A nanobody against a RelE/ParE family toxin

The target is a RelE/ParE family toxin from a type II toxin-antitoxin system of Gammaproteobacteria, possibly just one domain of the protein. Its binding site spans helical surfaces, a few strand residues and nearby loops, mixing nonpolar and charged side chains.

Target sequence: MNIYKNKVFDKWATKEGIDNEILLKAIKEIESGLFDANLGGNIVKKRVAVGGRGKSGGVRTLLAYQFGNKAFFVYGFAKNVRANIKEDELKALKLYANTLLGYSDKELTKAVQAGVLFEIKNNG

Starting nanobody: QVQLVESGGSLVQPGGSLRLSCAASGRTSSIAPMGWFRQAPGKEREFVAAIDWINGRTNYADSAKGRFTLSRDNTKNTVYLQMNSLKPDDTAVYYCAAIVLKYDKSAGGVYIYWGQGTQVTVSS

Here is the predicted structure of the unmutated complex.
Amino acid sequence: MNIYKNKVFDKWATKEGIDNEILLKAIKEIESGLFDANLGGNIVKKRVAVGGRGKSGGVRTLLAYQFGNKAFFVYGFAKNVRANIKEDELKALKLYANTLLGYSDKELTKAVQAGVLFEIKNNG
Amino acid sequence: QVQLVESGGSLVQPGGSLRLSCAASGRTSSIAPMGWFRQAPGKEREFVAAIDWINGRTNYADSAKGRFTLSRDNTKNTVYLQMNSLKPDDTAVYYCAAIVLKYDKSAGGVYIYWGQGTQVTVSS
Repeated sequence: MNIYKNKVFDKWATKEGIDNEILLKAIKEIESGLFDANLGGNIVKKRVAVGGRGKSGGVRTLLAYQFGNKAFFVYGFAKNVRANIKEDELKALKLYANTLLGYSDKELTKAVQAGVLFEIKNNG
Repeated sequence: QVQLVESGGSLVQPGGSLRLSCAASGRTSSIAPMGWFRQAPGKEREFVAAIDWINGRTNYADSAKGRFTLSRDNTKNTVYLQMNSLKPDDTAVYYCAAIVLKYDKSAGGVYIYWGQGTQVTVSS
């Protein structure tokens, strides 16, 4: 599984105190079928706990996700700021997800070198 | 902020051709895919074509494949939609769209910006 976050998500996640270990745990849960919603268009919604709090105070993340292949963290928001993503934002995410999931390995390398994507490495 | 200005919409006979253009201005460095949607009277806005800024990969709706070609000029932040073999079913307002990655203080995410629309009419 190749796991990425985009530059904008990384900046937001850093501010929210969401490190790569938290994101890797979220990916393992999603792979087990534990996610909050499948929004269609290869978009998965996943709640992520912040500061060790597991209750309703967490944040929500949206991923472009293809099981066993690639995952991209692309959007995040705190529950107390937004109830949900707007419909036109979801349409945009589906288009973006299709683009991201269509990248070849060479294209992904270029995106990482350009600083558009950051790889989340599972040091194994 | 990103502003999108479309041009090139016109009345044309079936089988004819048109070239639409869309110029982006403002904070264009965070544009991901950029492309075109269309909306016929009484119908929902539908995807037509998009191009990825990083690798130039294009994606087309089935209704556009083989007839429409999307291209870009990165020096002008402009995309072009060359439409050939036009049919009455192609009659619609064509909207330029840009997927923009930006950090909002309260959310990290993906936004969609729309142009004003340009009317394409295909009639005998």

Numbering runs sequentially along each chain rather than by an antibody scheme. Every swap is in the binder, and each design is compared with the current lead, initially the starting nanobody. All structures and outcomes here come from computational predictions assessed at the interface, not from measurements.

Design 1. Y111W/I112E changes CDR3, where Y111 only grazes target E89 and I112 packs against target D88 and A92. Predicted binding is reduced, and the lead stays. No reliable pose emerges, though a glutamate beside target D88 would plausibly be repelled.

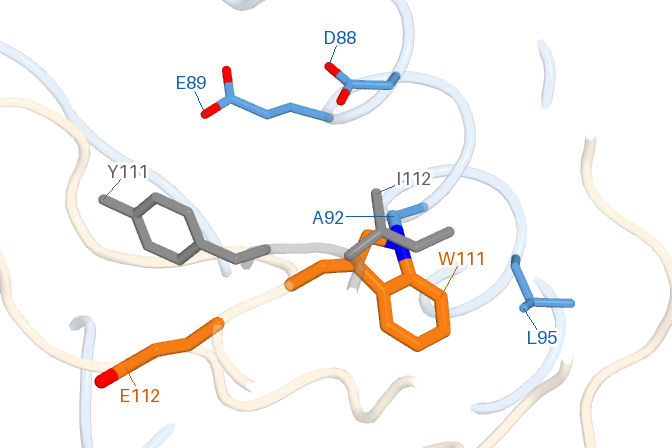
Y111W/I112E near target D88, E89 and A92, with old side chains gray, new ones orange and target residues blue. These views use one predicted model apiece and draw its polar contacts as dashes; the discussion ignores those that don't recur across predictions.

Design 2. V110P replaces a CDR3 valine resting on target A92 and L93. Predicted affinity is higher, making this the current lead. The proline packs on target L93 and Y96, so it probably suits this nonpolar patch and may also stiffen the loop.

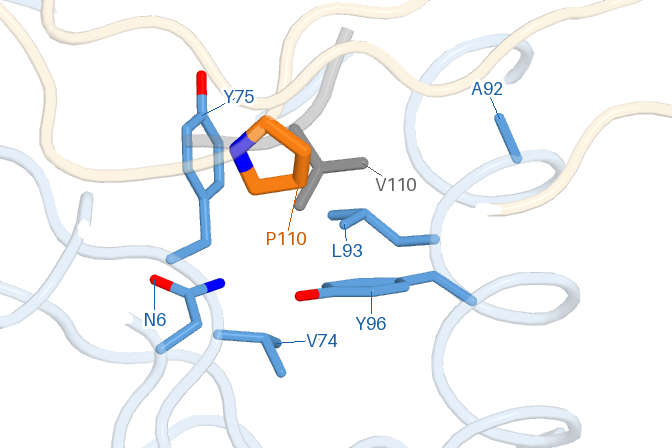
V110P with target A92, L93 and Y96.

Design 3. N55H/K105L alters N55 in CDR2, which packs on target Y103 and E107 and hydrogen-bonds to the latter, and K105 in CDR3, which brushes target W12, K15 and E16. Predicted binding is sharply reduced, and both swaps are dropped. The placement is too uncertain to show which is responsible.

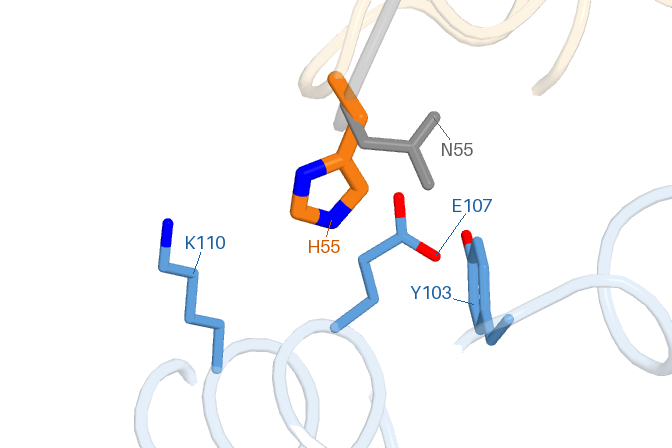
N55H laid onto the earlier pose, near target Y103, E107 and K110.

Design 4. I99F/G108N enlarges two CDR3 residues: I99 contacts target A92 and L95, while G108 makes a backbone-to-backbone hydrogen bond with target G76. Predicted affinity is much lower, so the lead is kept. There is no trustworthy pose, and crowding at either position is only a guess.

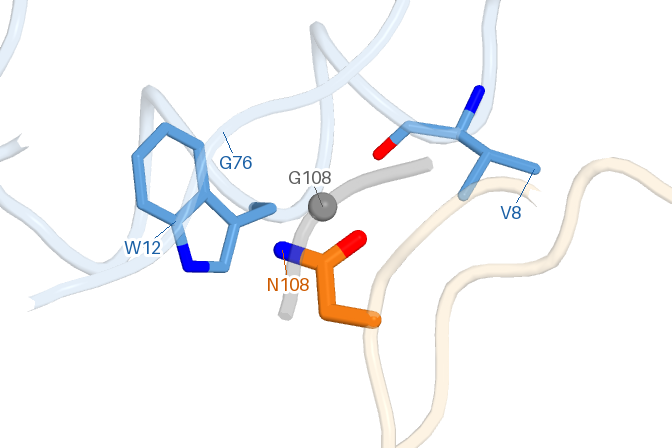
G108N laid onto the earlier pose, near target V8, W12 and G76.

Design 5. G108A/Y111R changes the glycine bonded to target G76 and a tyrosine with no steady contact. Predicted binding is improved, and both swaps enter the current lead. A108 keeps the backbone bond and adds packing on target V8 and W12. R111 forms a salt bridge with target E89, despite lying near the like-charged target R82. Either could help, as could new CDR2 contacts around target E107, K110 and A111.

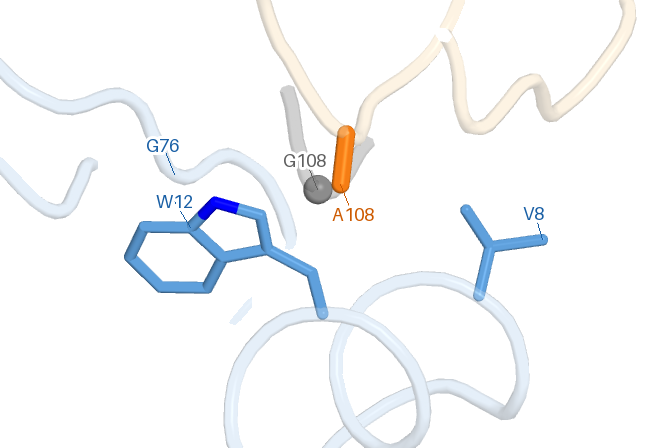
G108A with target V8, W12 and G76.

Design 6. I99L/P110R replaces the isoleucine on target A92 and L95 and the proline on target A92, L93 and Y96. Predicted affinity falls far below that of the lead, which stays. The complex cannot be placed with confidence, but a long, charged arginine seems ill suited to that nonpolar patch.

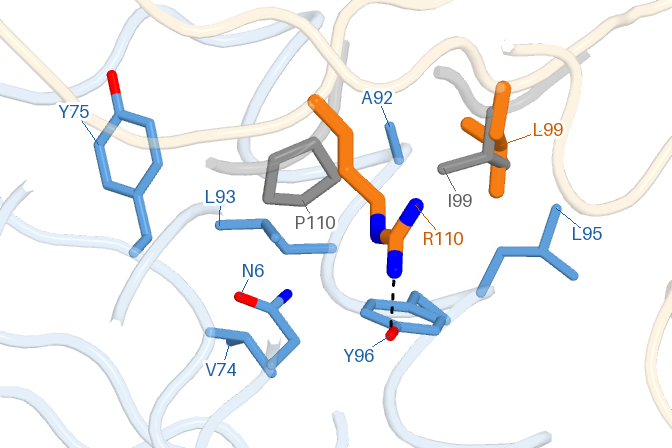
I99L/P110R with target A92, L93, L95 and Y96.

Design 7. L101I/R111N changes a CDR3 leucine packed on target V8 and Y96, along with the arginine paired with target E89. Predicted binding is reduced, and neither swap is kept. I101 retains the leucine's partners, whereas N111 barely reaches the target, making the lost salt bridge a plausible contributor.

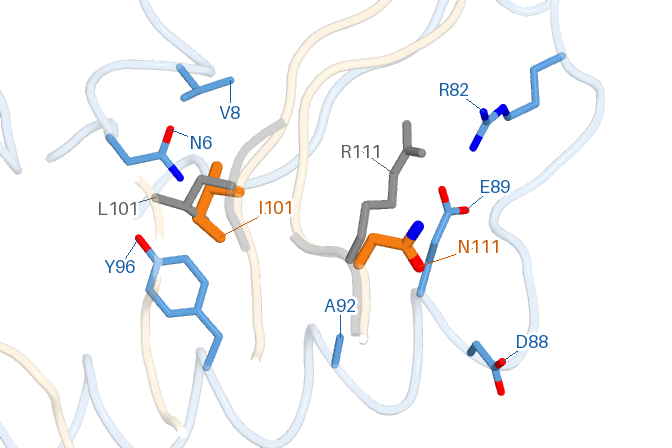
L101I/R111N with target V8, E89, A92 and Y96.

Design 8. P33L/A107V swaps a CDR1 proline lying on target Y96 and T99 and a CDR3 alanine against target Y75 and R82. Predicted affinity is higher, and this becomes the current lead. Both positions keep their partners, while L33 adds target L95 and V107 adds target F77. Fuller nonpolar packing probably outweighs some lost CDR2 contacts, though the credit cannot be divided.

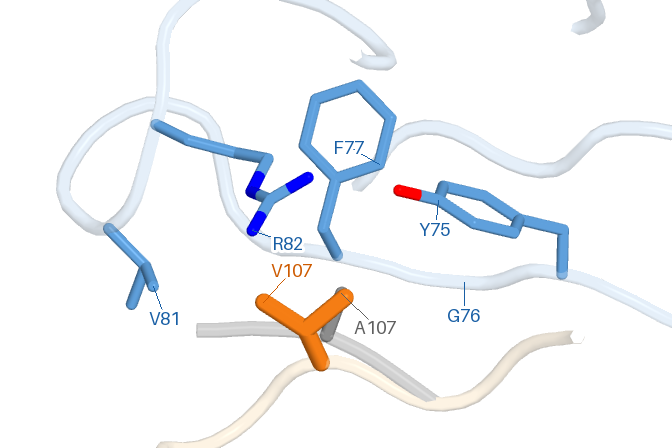
A107V with target Y75, F77 and R82.

Design 9. In D52E/A108G, the original CDR2 aspartate packs on target T99 and Y103 and hydrogen-bonds to that tyrosine, while A108 touches target W12 and bonds to target G76. Predicted binding is reduced, leaving the lead in place. The longer E52 loses target Y103, and G108 keeps its backbone bond but loses target W12. Either loss could matter.

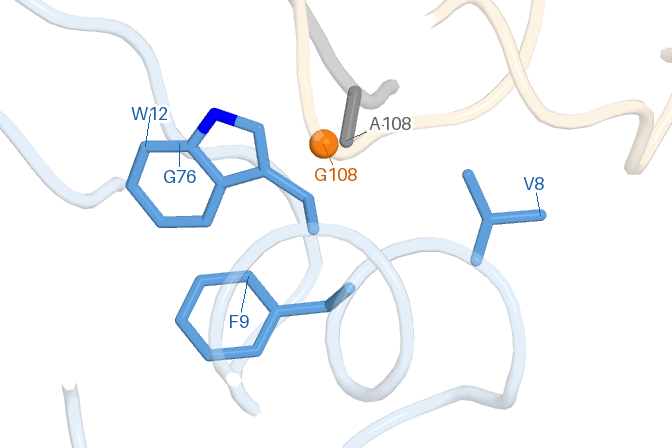
A108G with target V8, F9, W12 and G76.

Design 10. A108S/G109S puts serines in place of the alanine on target W12 and a glycine that skims target V8, V74 and Y75. Predicted affinity is lower, so both are discarded. S108 adds a hydrogen bond to the backbone of target F9, and S109 packs on target Y75. However, binder V107 loses target Y75 and R82, and binder P110 loses target A92, suggesting a less favorable loop position.

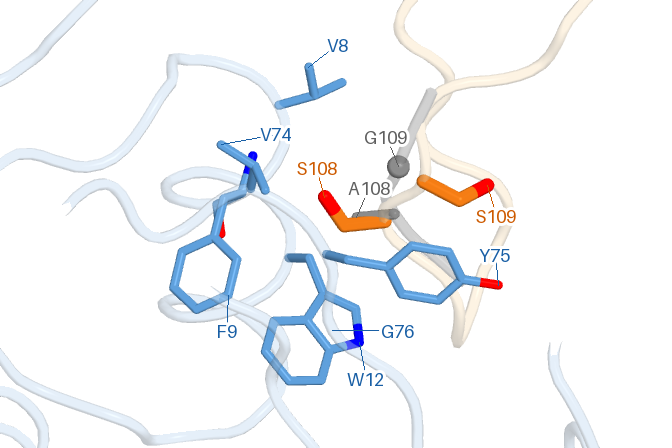
A108S/G109S with target F9, W12, Y75 and G76.

Design 11. I54L/S106G changes a CDR2 isoleucine touching target V116 and a CDR3 serine that packs on target V81 and hydrogen-bonds through its backbone to target W12. Predicted binding is improved, and the pair joins the current lead. L54 reaches target A111 as well as V116, while G106 gives up target V81 but keeps the hydrogen bond. Broader leucine packing or glycine's backbone freedom may explain the gain.

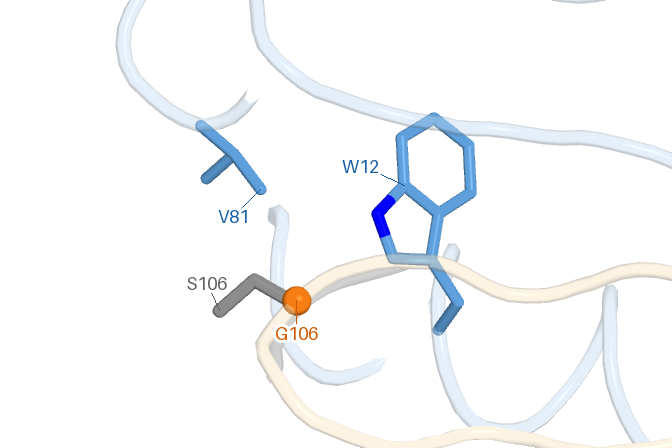
S106G with target W12 and V81.

Design 12. L33M replaces the leucine covering target L95, Y96 and T99. Predicted binding is essentially unchanged, and the lead keeps leucine. Methionine meets the same residues, so a flexible nonpolar chain of similar size apparently serves about as well.

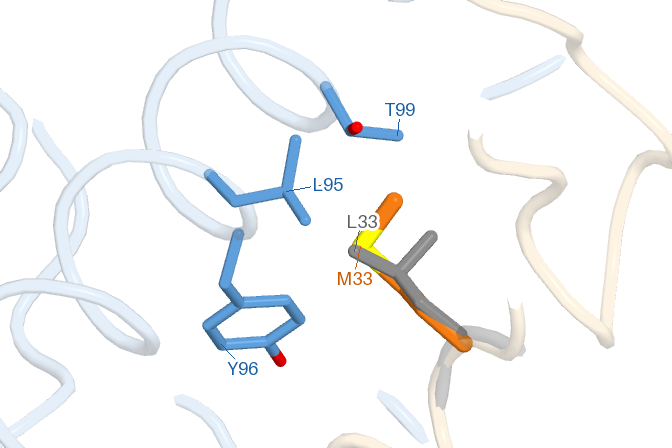
L33M with target L95, Y96 and T99.

Design 13. A108F puts an aromatic ring where alanine meets target W12, beside the backbone bond to target G76. Predicted affinity is far lower, and alanine stays. F108 keeps the bond and touches target N6, V8, F9, W12, V74 and Y75, yet binder L101 loses target V8 and binder Y103 loses target K11. The ring probably displaces its neighbors, showing that more contacts need not mean a better fit.

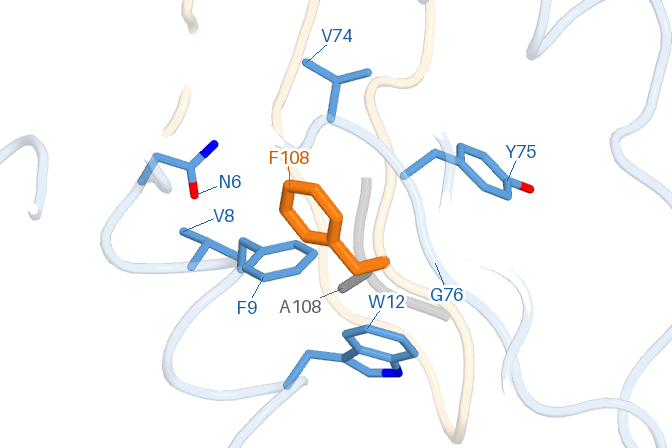
A108F among target N6, V8, F9, W12, V74, Y75 and G76.

Design 14. G109L/R111D replaces the glycine skimming target V8, V74 and Y75 and the arginine bridging to target E89. Predicted binding is reduced, and the lead holds. L109 packs on target Y75 and E89, but D111 sets a negative charge beside that glutamate. Repulsion is a likely cost, although the leucine may contribute too.

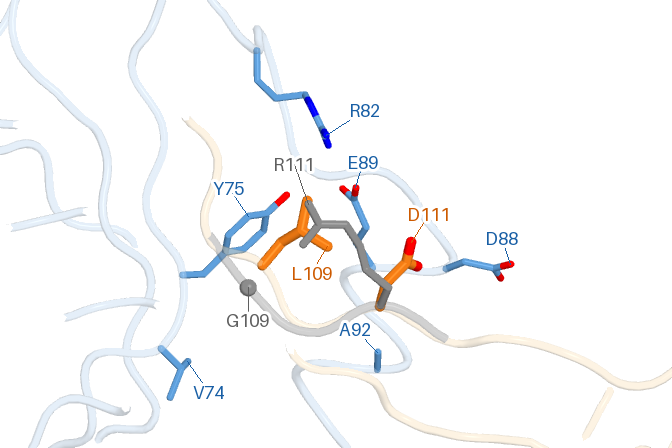
G109L/R111D with target V74, Y75 and E89.

Design 15. Y103W/G109F enlarges the binder's CDR3 tyrosine, which lies on target K11 and W12, and the same lightly contacting glycine. Predicted affinity is much lower, and neither swap carries forward. W103 adds target K15, and F109 packs on target Y75 and E89. Meanwhile, binder R111 loses its salt bridge and binder L101 loses target V8, suggesting that the extra bulk disturbs the loop.

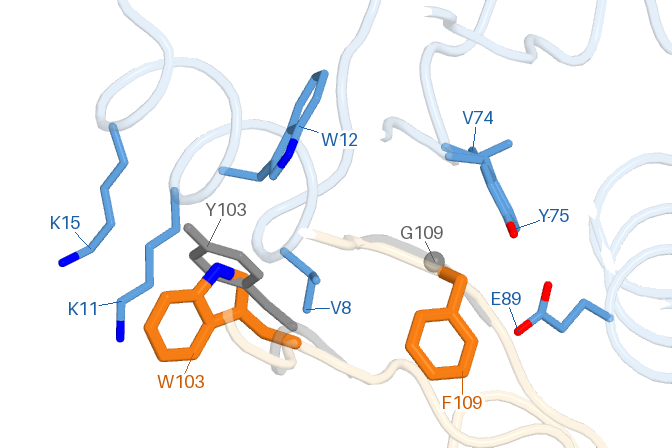
Y103W/G109F with target K11, W12, K15, Y75 and E89.

Design 16. L54G/R111Y removes the leucine side chain from target A111 and V116 and replaces the arginine paired with target E89. Predicted binding is reduced, so the lead is retained. G54 makes no steady contact, and Y111 only grazes target E89 and A92. Lost packing and lost charge pairing could both be responsible.

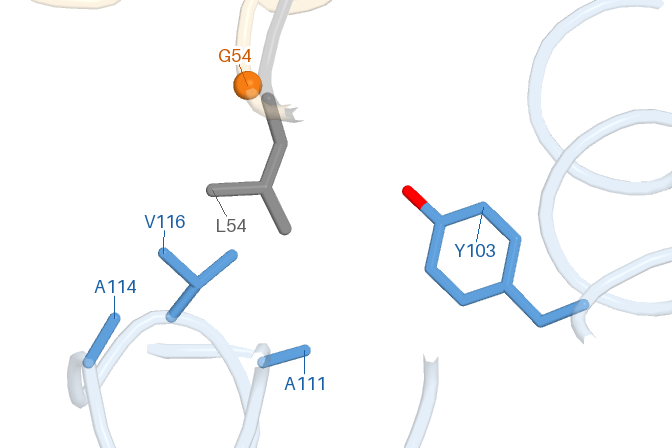
L54G with target A111, A114 and V116.

Design 17. P110M exchanges the proline on target A92, L93 and Y96. Predicted binding is about unchanged, and proline remains. Methionine covers the same patch, so the ring appears dispensable. Binder R111 also loses its salt bridge here, a reason not to treat that interaction as essential.

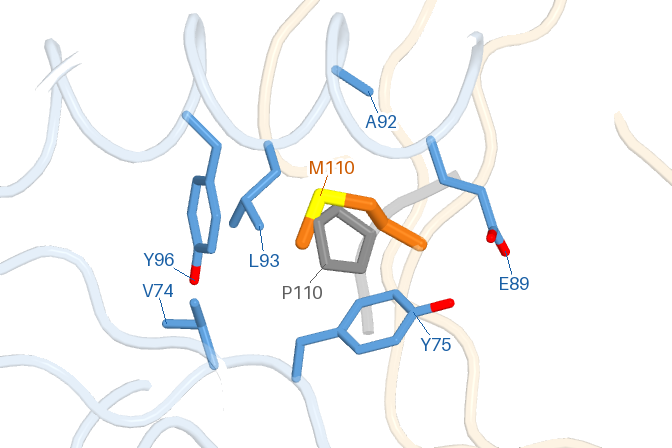
P110M with target A92, L93 and Y96.

Design 18. L33Y/L101T changes the leucine on target L95, Y96 and T99 and the leucine on target V8 and Y96. Predicted affinity is lower, and the lead stands. Y33 retains only target T99, and binder F47 loses target L95. T101 keeps its partners but offers less nonpolar surface. A poorly fitting ring, a more polar threonine or both could explain the result.

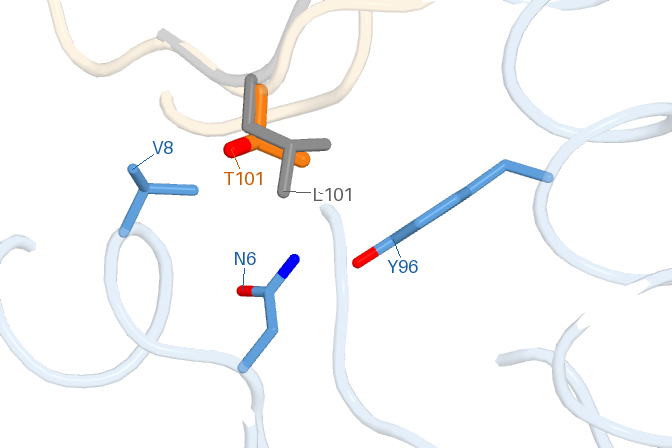
L101T with target N6, V8 and Y96.

The best overall is design 11, carrying P33L/I54L/S106G/A107V/G108A/V110P/Y111R. Its predicted binding is greatly improved over the start, and its interface is modelled with confidence.

Final nanobody: QVQLVESGGSLVQPGGSLRLSCAASGRTSSIALMGWFRQAPGKEREFVAAIDWLNGRTNYADSAKGRFTLSRDNTKNTVYLQMNSLKPDDTAVYYCAAIVLKYDKGVAGPRIYWGQGTQVTVSS

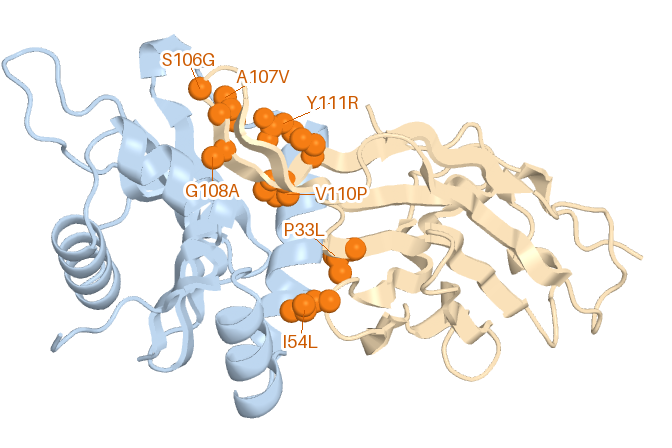
The final complex, with the target pale blue, the binder pale orange and side chains that differ from the start as orange spheres.

The predictions favor nonpolar coverage of the target helix bearing A92, L93, L95, Y96 and T99. Binder L33, I99, L101 and P110 supply much of it, helped by framework F37 and F47 on target L95. Methionine does about as well at binder positions 33 and 110, while proline beats valine at 110. Nearby, the favored design has binder V107 on target Y75 and F77, and binder L54 on target A111 and V116.

Beside target W12 and G76, the predictions favor a compact CDR3, with glycine at 106 and 109 and alanine at 108, whose backbone bonds to the target strand. Binder Y103 rests on target K11 and W12. Polar pairings complete the interface: binder D52 with target Y103, binder R57 with target E107, and binder R111 with target E89.

The clearest thing to avoid is a bulky ring at binder position 108. The predictions also disfavor designs with larger residues at 109, substitutions at 99, arginine at 110, tyrosine at 33, or acidic side chains facing target D88 and E89, though those warnings all rest on paired swaps.